Q: How does a nanobody grip a helical surface where greasy leucines and aromatic rings lie among acids and amides that prefer water? That is the problem at this site on ATP synthase subunit delta from Eubacteriales.

The target: MTEIAKAYGKTLYDLAVECESVEQMLDEITTLRQAFEENPQFLTLMNTPNLTKEERVSIVDETFGGKIHIYLLNFLKIIAENGTAHEFIDTARQFRNEYNWENGIETVTVVSAVALGAKQEAQLVEKLSQVTGKTIHLEKKVDPAVIGGIRLQMEGLQMDGTVKNKLDAIRSRLLHTIA

The starting nanobody: QVQLVESGGGLVQPGGSLRLSCAASGFIFSGFAMNWVRQPPGKGLEWVSGIWVFKSTTTYADSVEGRFTIIRDNDKKMVYLQMTSLKTEDTAVYYCAKDKEPFSDGSPDIDDLDSEGQGTQVTVSS

A model of the two together, with the target as the first chain:
Amino acid sequence: MTEIAKAYGKTLYDLAVECESVEQMLDEITTLRQAFEENPQFLTLMNTPNLTKEERVSIVDETFGGKIHIYLLNFLKIIAENGTAHEFIDTARQFRNEYNWENGIETVTVVSAVALGAKQEAQLVEKLSQVTGKTIHLEKKVDPAVIGGIRLQMEGLQMDGTVKNKLDAIRSRLLHTIA
Amino acid sequence: QVQLVESGGGLVQPGGSLRLSCAASGFIFSGFAMNWVRQPPGKGLEWVSGIWVFKSTTTYADSVEGRFTIIRDNDKKMVYLQMTSLKTEDTAVYYCAKDKEPFSDGSPDIDDLDSEGQGTQVTVSS
């Protein structure tokens, strides 16, 4: 993650706190990040040298105007104009990192060969919360090629041997349930 | 509470140089484009220069381009105006201004700016 993306994410988060719109902006920036990750052509469009700066800004305004918080809309316009739209994905991650740190939240990514059911998700979140002592934000990915049938990834957790052993047990139990 | 405190003005001869400073507080400085505006004697406010949240992205009024340089320091919450090749027409009270909305460009439209300080007098005279 670049220092620029860290600065953008922190600035957006601080502004969201000041205007009391943290939950709205967290939801919107997370939705946009996921959409851009699933469809990278949107970031390519916002960065393309084949369009003028004005054309790129107009596309952002037409696509997102009136649908997202004005601070986030303005940010998208200015990175499209400045040619730094590729920083958006990491900016969104930093915004969530700021939120998580303030709220005692840990993000856990689960990669599974088949989609988890709602009950399995709830049980996983409960177990992870017990092990970490934090509120869990679960990100889910399905990858049929995943080695071992499931993988758990933690972004900000500092692991000790006890925590690692409990996480390995959770992973093993989850594999037993979905297999 | 937004505060903008300008300094560094003075009396200088034509062709001289001067550096103005603006100390900012009371808002999320890194989220706003910053500007210099000036008020010549007996005239209204006119926009001089702007700098985006991206410190390398600067804009200038035609009358000062090539002579003035705007700089921001987000760590110190400072904006500077480095003035060179000064002319008698540059005589004015200089104000630091922030854009009203975060993540906007350095707007040449005075109505989009907040000017809160006392200003600093620049006098260019023989």
């Amino acid at each position: 993650m670049t220092e620029i993306a860290k600065a953008y994410g922190k600035t957006l988060y601080d502004l969201a706190v000041e205007c009391e719109s943290v939950e709205q902006m967290l939801d919107e920036i997370t939705t946009l990040r996921q959409a851009f990750e699933e469809n990278p052509q949107f970031l390519t469009l916002m960065n393309t040298p084949n369009l003028t700066k004005e054309e790129r800004v107009s596309i952002v305004d037409e696509t997102f105007g009136g649908k997202i918080h004005i601070y986030l809309l303005n940010f998208l316009k200015i990175i499209a104009e400045n040619g730094t739209a590729h920083e958006f994905i990491d900016t969104a991650r930093q915004f969530r990192n700021e939120y998580n740190w303030e709220n005692g939240i840990e993000t856990v990514t689960v990669v599974s060969a088949v989609a988890l059911g709602a009950k399995q998700e709830a049980q996983l979140v409960e177990k992870l919360s017990q092990v970490t002592g934090k509120t869990i934000h679960l990100e889910k990915k399905v990858d049929p090629a995943v080695i071992g049938g499931i993988r758990l990834q933690m972004e900000g957790l500092q692991m000790d041997g006890t925590v690692k052993n409990k996480l390995d047990a959770i992973r093993s139990r989850l594999l037993h349930t979905i297999a | 509470q937004v505060q903008l405190v300008e300094s560094g003005g003075g009396l200088v001869q034509p062709g001289g140089s001067l550096r103005l400073s603006c100390a900012a507080s009371g808002f999320i400085f890194s989220g706003f484009a910053m500007n210099w505006v000036r008020q010549p004697p007996g005239k209204g406010l006119e926009w001089v220069s702007g700098i985006w949240v991206f410190k390398s992205t600067t804009t200038y009024a035609d009358s000062v381009e090539g002579r003035f340089t705007i700089i921001r320091d987000n760590d110190k919450k400072m904006v500077y105006l480095q003035m060179t090749s000064l002319k008698t027409e540059d005589t004015a009270v200089y104000y630091c201004a922030k854009d009203k909305e975060p993540f906007s460009d350095g707007s040449p439209d005075i109505d989009d700016l907040d000017s809160e300080g006392q200003g600093t007098q620049v006098t260019v005279s023989s």

A: In general, it must cover the nonpolar groups without stranding the polar ones. All structures and outcomes here are computed, and would take experiments to confirm. Numbering runs sequentially along each chain, following no antibody scheme. Each variant is made from and compared with the current lead, initially the starting nanobody.

Q: The binder's Trp52 rests on target Ile78 and Glu81. Its Pro102 meets target Leu15 and Tyr71, with a backbone hydrogen bond to Asn74. Would Trp52Leu with Pro102Ser count as affinity-maturing?

A: No, predicted affinity erodes sharply, and no reliable bound structure emerges. Losing proline's rigidity and nonpolar ring may contribute, though either mutation could be responsible.

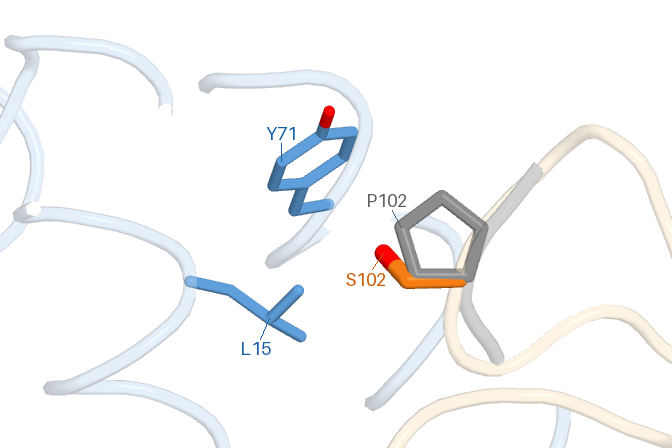
Pro102Ser overlaid on the lead's pose, with the old side chain gray, the new one orange, and target Leu15 and Tyr71 blue. These views use one predicted model apiece and draw its polar contacts as dashes; some don't hold up in repeat predictions, and the text doesn't count them.

Q: Binder Ile28 touches target Asp14 and Leu15, while binder Phe54 lies against target Tyr8, Ile78 and Asn82. Would I regret ordering Ile28Tyr with Phe54Tyr?

A: Probably; modelled binding gets far worse, with no dependable placement. Added bulk at 28 or a hydroxyl at 54 may fit poorly.

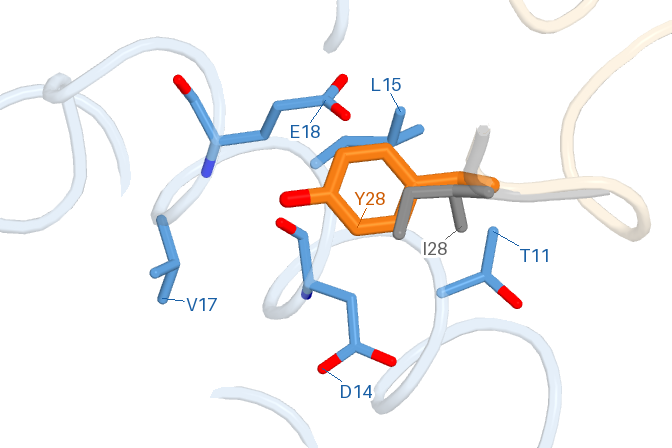
Ile28Tyr overlaid on the lead's pose, near target Asp14, Leu15 and Glu18.

Q: Does Phe54Ile with Pro102Ile, replacing the rings beside target Tyr8 and Tyr71 respectively, weaken binding?

A: Yes, greatly, in the prediction, and the new contacts are uncertain. Both positions stay nonpolar, which suggests that shape matters as well as greasiness.

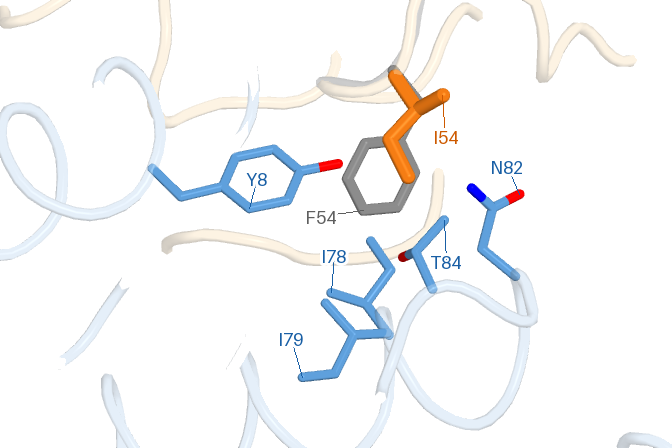
Phe54Ile overlaid on the lead's pose, near target Tyr8, Ile78 and Asn82.

Q: Binder Ser30 hydrogen-bonds to target Thr11. Would Ser30Pro mature affinity alongside Ile28Arg, at the contact with target Asp14 and Leu15?

A: No, computed affinity falls steeply. Arginine could in principle pair with the nearby acid, but no trustworthy complex supports that.

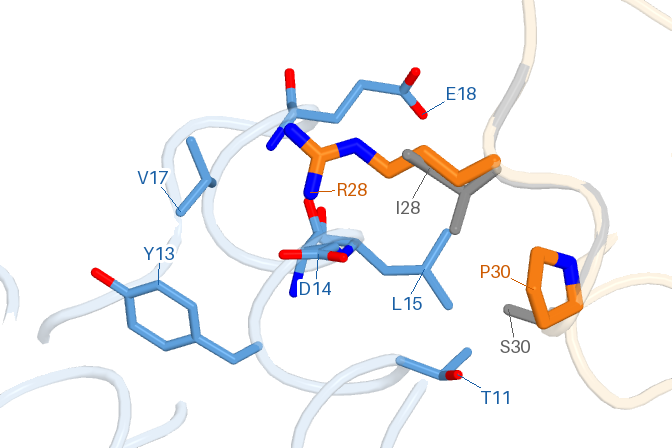
Ile28Arg and Ser30Pro overlaid on the lead's pose, near target Thr11, Asp14 and Leu15.

Q: Is Ile28His with Trp52Tyr, changing the residues on target Leu15 and Ile78, an order I'd regret?

A: Probably; binding is predicted to be much poorer, and the docking is unsettled. Histidine may cover the leucine less well than isoleucine does.

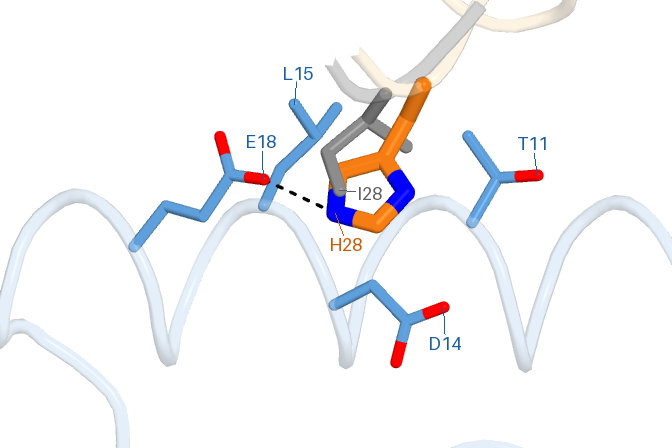
Ile28His with target Thr11, Asp14, Leu15 and Glu18.

Q: Binder Gly31 only grazes target Thr11 and Leu15. Does Gly31Tyr weaken binding when paired with Pro102Tyr, at the contact with target Leu15 and Tyr71?

A: Yes, the expected loss is large. No clear binding mode appears, perhaps because two big rings crowd the same patch.

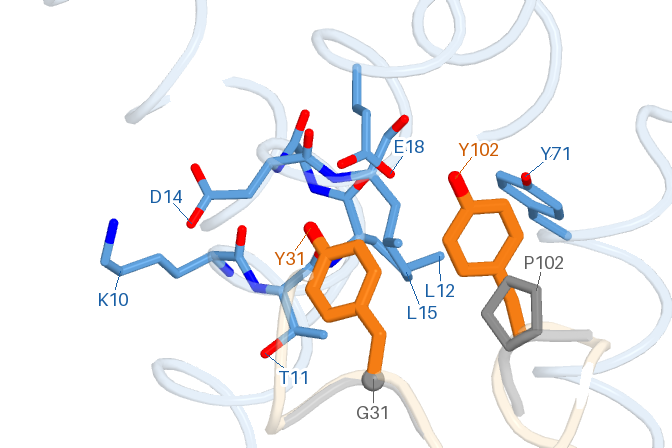
Gly31Tyr and Pro102Tyr overlaid on the lead's pose, near target Thr11, Leu15 and Tyr71.

Q: Would Ile28Leu with Ser30Asn, altering the packing on target Leu15 and the hydrogen bond to Thr11, be affinity-maturing?

A: No, predicted affinity drops a long way. Both mutations are chemically mild, and without a credible bound structure the contacts cannot explain the drop.

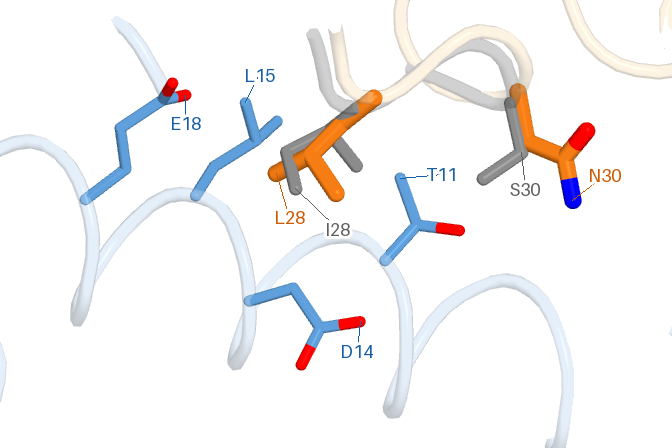
Ile28Leu and Ser30Asn with target Thr11, Asp14, Leu15 and Glu18.

Q: Binder Phe32 leans on target Leu15, which binder Gly31 just brushes. Would I regret Gly31Thr with Phe32Ile?

A: Probably; computed binding is far weaker, with no secure placement. Two beta-branched residues might distort a loop that relies on glycine's flexibility.

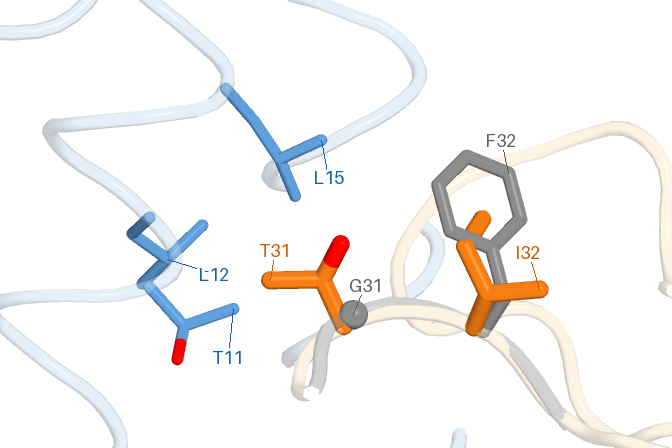
Gly31Thr and Phe32Ile overlaid on the lead's pose, near target Thr11, Leu12 and Leu15.

Q: Binder Val53 hardly reaches target Ile78, which its neighbour Phe54 presses against. Does Val53Trp with Phe54Leu weaken binding?

A: Yes, it does in the prediction, though less drastically than the preceding variants. The geometry is uncertain, but a ring at 53 apparently cannot replace one at 54.

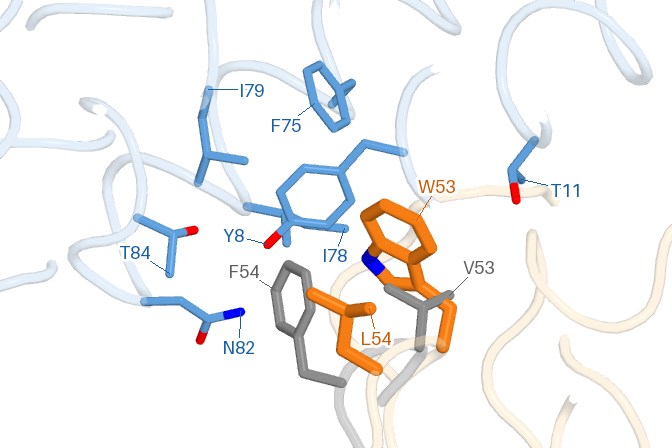
Val53Trp and Phe54Leu with target Tyr8, Phe75, Ile78 and Asn82.

Q: Binder Phe103 nestles among target Thr11, Leu12, Leu15, Asn74 and Phe75, and binder Glu101 skims that asparagine. Would Glu101Leu with Phe103Arg mature affinity?

A: No, modelled affinity erodes severely, leaving no convincing complex. Putting arginine's charge into a largely nonpolar patch is a plausible cost.

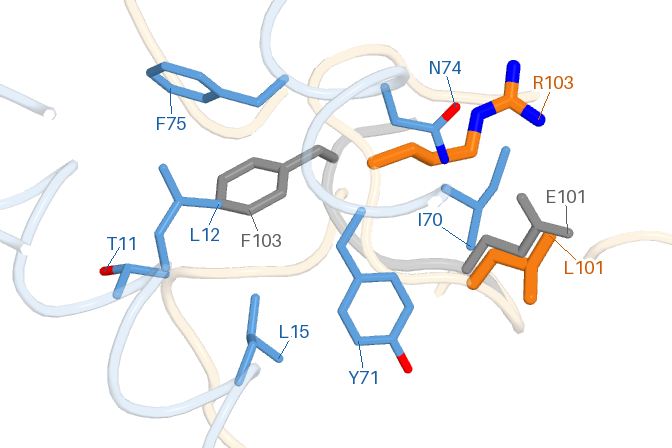
Glu101Leu and Phe103Arg overlaid on the lead's pose, near target Leu15, Asn74 and Phe75.

Q: Binder Ser30 and Thr57 hydrogen-bond to target Thr11 and Asn82 respectively. Is Ser30Pro with Thr57Lys something I'd regret ordering?

A: Probably; predicted binding gets much worse, and the interface is unresolved. Removing both hydroxyls together may be more than this lead tolerates.

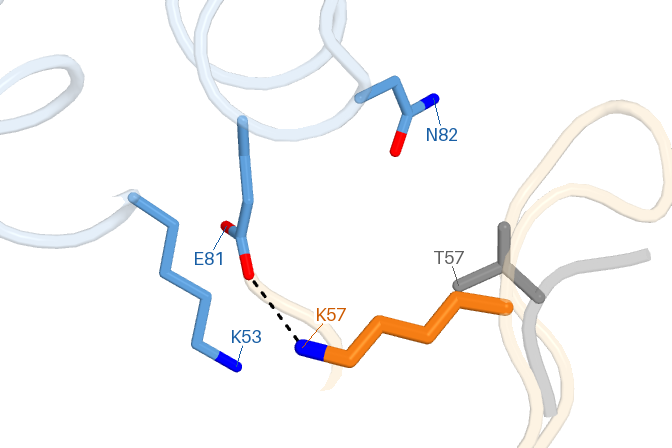
Thr57Lys with target Lys53, Glu81 and Asn82.

Q: Binder Ile28 and Phe103 both touch target Leu15. Does Ile28Ala with Phe103Leu weaken binding?

A: Yes, by a wide computed margin, with no firm placement. Alanine may leave too little side chain at 28, but this pair cannot separate the two effects.

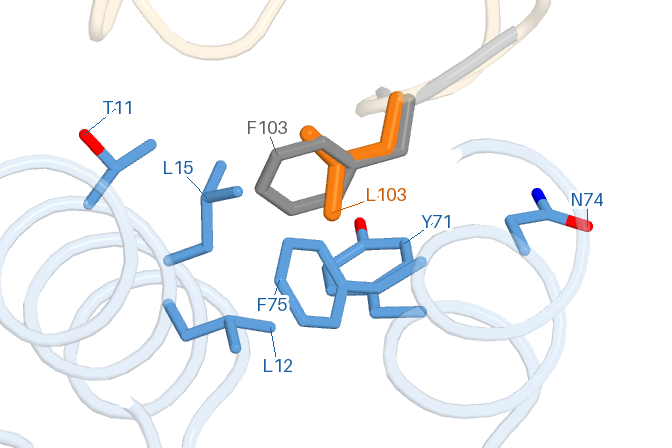
Phe103Leu overlaid on the lead's pose, near target Leu15, Tyr71 and Phe75.

Q: Would Trp52Tyr with Pro102Asn, at the contacts with target Glu81 and Tyr71 respectively, be considered affinity-maturing?

A: No, expected affinity is far lower, and the bound arrangement is unclear. Polar asparagine may be a poor substitute for proline's ring. The starting nanobody remains the current lead.

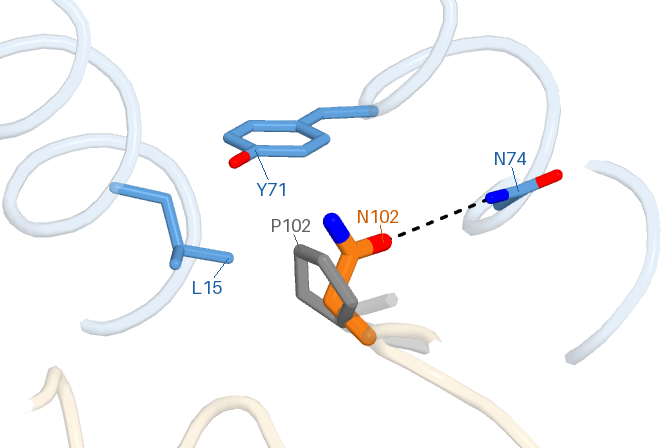
Pro102Asn with target Leu15, Tyr71 and Asn74.

Q: Binder Trp52 covers target Ile78 and Glu81, and binder Phe103 occupies the patch around target Leu12 and Phe75. Would I regret Trp52Ser with Phe103Leu?

A: No, predicted binding improves greatly, and this becomes the current lead. Ser52 makes no lasting target contact, while Leu103 lies against target Leu15, Tyr71 and Ile78. Binder Phe54 gains target Thr11 and Phe75 but leaves Asn82. The hydrogen bonds from binder Thr57 to target Asn82 and from binder Pro102 to target Asn74 disappear.

The smaller side chains seem to allow nonpolar repacking that outweighs those bonds. Phe103Leu also appears in the poor Ile28Ala variant, so its partner evidently matters.

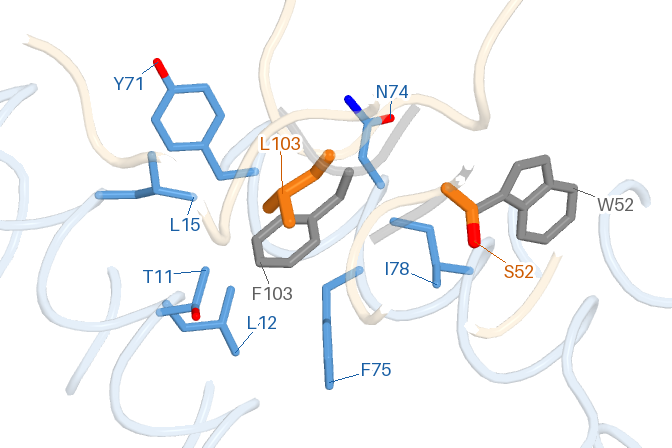
Trp52Ser and Phe103Leu with target Leu15, Tyr71, Phe75 and Ile78.

Q: In this lead, binder Ile28 still meets target Asp14 and Leu15, and binder Ser30 touches and hydrogen-bonds to target Thr11. Does Ile28Thr with Ser30Pro weaken binding?

A: No, it strengthens modelled binding, and both mutations join the current lead. Thr28 keeps those contacts and adds side-chain and backbone hydrogen bonds to target Glu18, while Pro30 only brushes target Thr11. Threonine's methyl and hydroxyl plausibly suit this boundary between leucine and acids. Proline's contribution is unclear, since it also features in two poor variants.

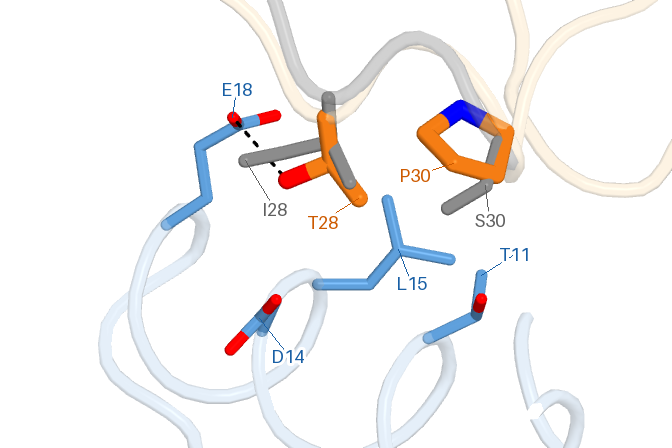
Ile28Thr and Ser30Pro with target Thr11, Asp14, Leu15 and Glu18.

Q: Binder Phe54 now sits among target Tyr8, Thr11, Phe75 and Ile78, and binder Pro102 against target Leu15 and Tyr71. Would Phe54Thr with Pro102Leu mature affinity?

A: No, predicted affinity erodes heavily, with no reliable docking. Threonine is probably too small for the ring's space, and leucine may loosen the loop.

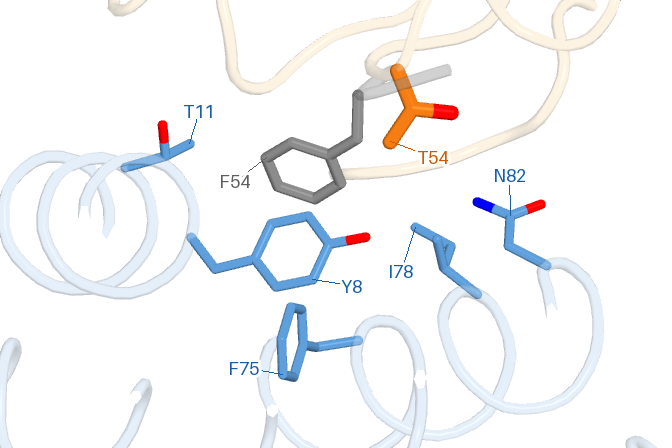
Phe54Thr overlaid on the lead's pose, near target Tyr8, Thr11, Phe75 and Ile78.

Q: Binder Thr28 engages target Asp14, Leu15 and Glu18, whereas binder Asp105 scarcely meets target Glu81. Would I regret ordering Thr28Ser with Asp105Leu?

A: Probably; computed binding gets worse. Ser28 keeps target Leu15 and the backbone bond to Glu18, but loses the Asp14 contact and the side-chain bond. Leu105 reaches target Ile78, apparently without compensating. Threonine's methyl may help both to pack and to orient its hydroxyl.

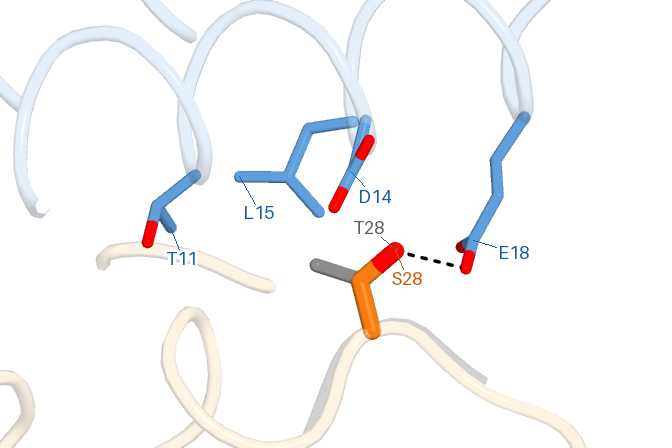
Thr28Ser with target Thr11, Asp14, Leu15 and Glu18.

Q: Binder Glu101 now has no persistent target contact. Does Glu101Trp weaken binding alongside Thr28Tyr, which replaces the partner of target Glu18?

A: Yes, the predicted loss is large, and no well-defined complex results. Tyrosine's hydroxyl may reach too far to mimic threonine's, or tryptophan may disturb its own loop.

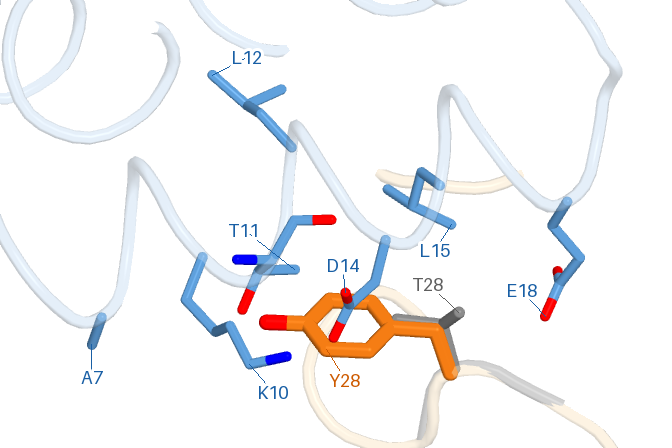
Thr28Tyr overlaid on the lead's pose, near target Asp14, Leu15 and Glu18.

Q: Which design comes out best overall?

A: The one carrying Ile28Thr, Ser30Pro, Trp52Ser and Phe103Leu. It is predicted to bind far better than the start, with a confidently modelled interface.

Its sequence: QVQLVESGGGLVQPGGSLRLSCAASGFTFPGFAMNWVRQPPGKGLEWVSGISVFKSTTTYADSVEGRFTIIRDNDKKMVYLQMTSLKTEDTAVYYCAKDKEPLSDGSPDIDDLDSEGQGTQVTVSS

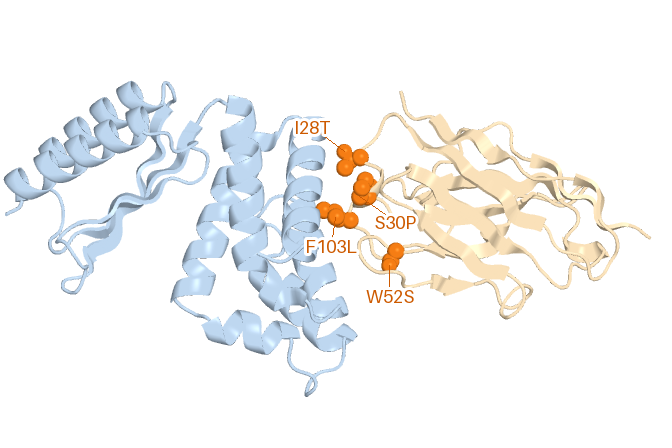
The whole final complex, with the target pale blue, the binder pale orange and the side chains that differ from the start as orange spheres.

Q: So what does this target want from a binder?

A: The predictions favor a closely fitted nonpolar centre with a polar anchor beside it. The binder's Phe54 supplies an aromatic ring for target Tyr8, Thr11, Phe75 and Ile78. Its compact Pro102 and Leu103 cover target Leu15 and Tyr71. Binder Leu103 and Val53 also meet target Ile78, and binder Lys55 rests on target Asn82. At binder position 28 they favor threonine, which can both pack and hydrogen-bond to target Glu18, and at 52 a small serine in combination with Leu103.

They disfavor variants that replace Phe54 or Pro102, put a bulky residue at 28, enlarge Gly31 or bring a charge to 103. Because every variant changes two residues, these preferences for single positions remain inferences.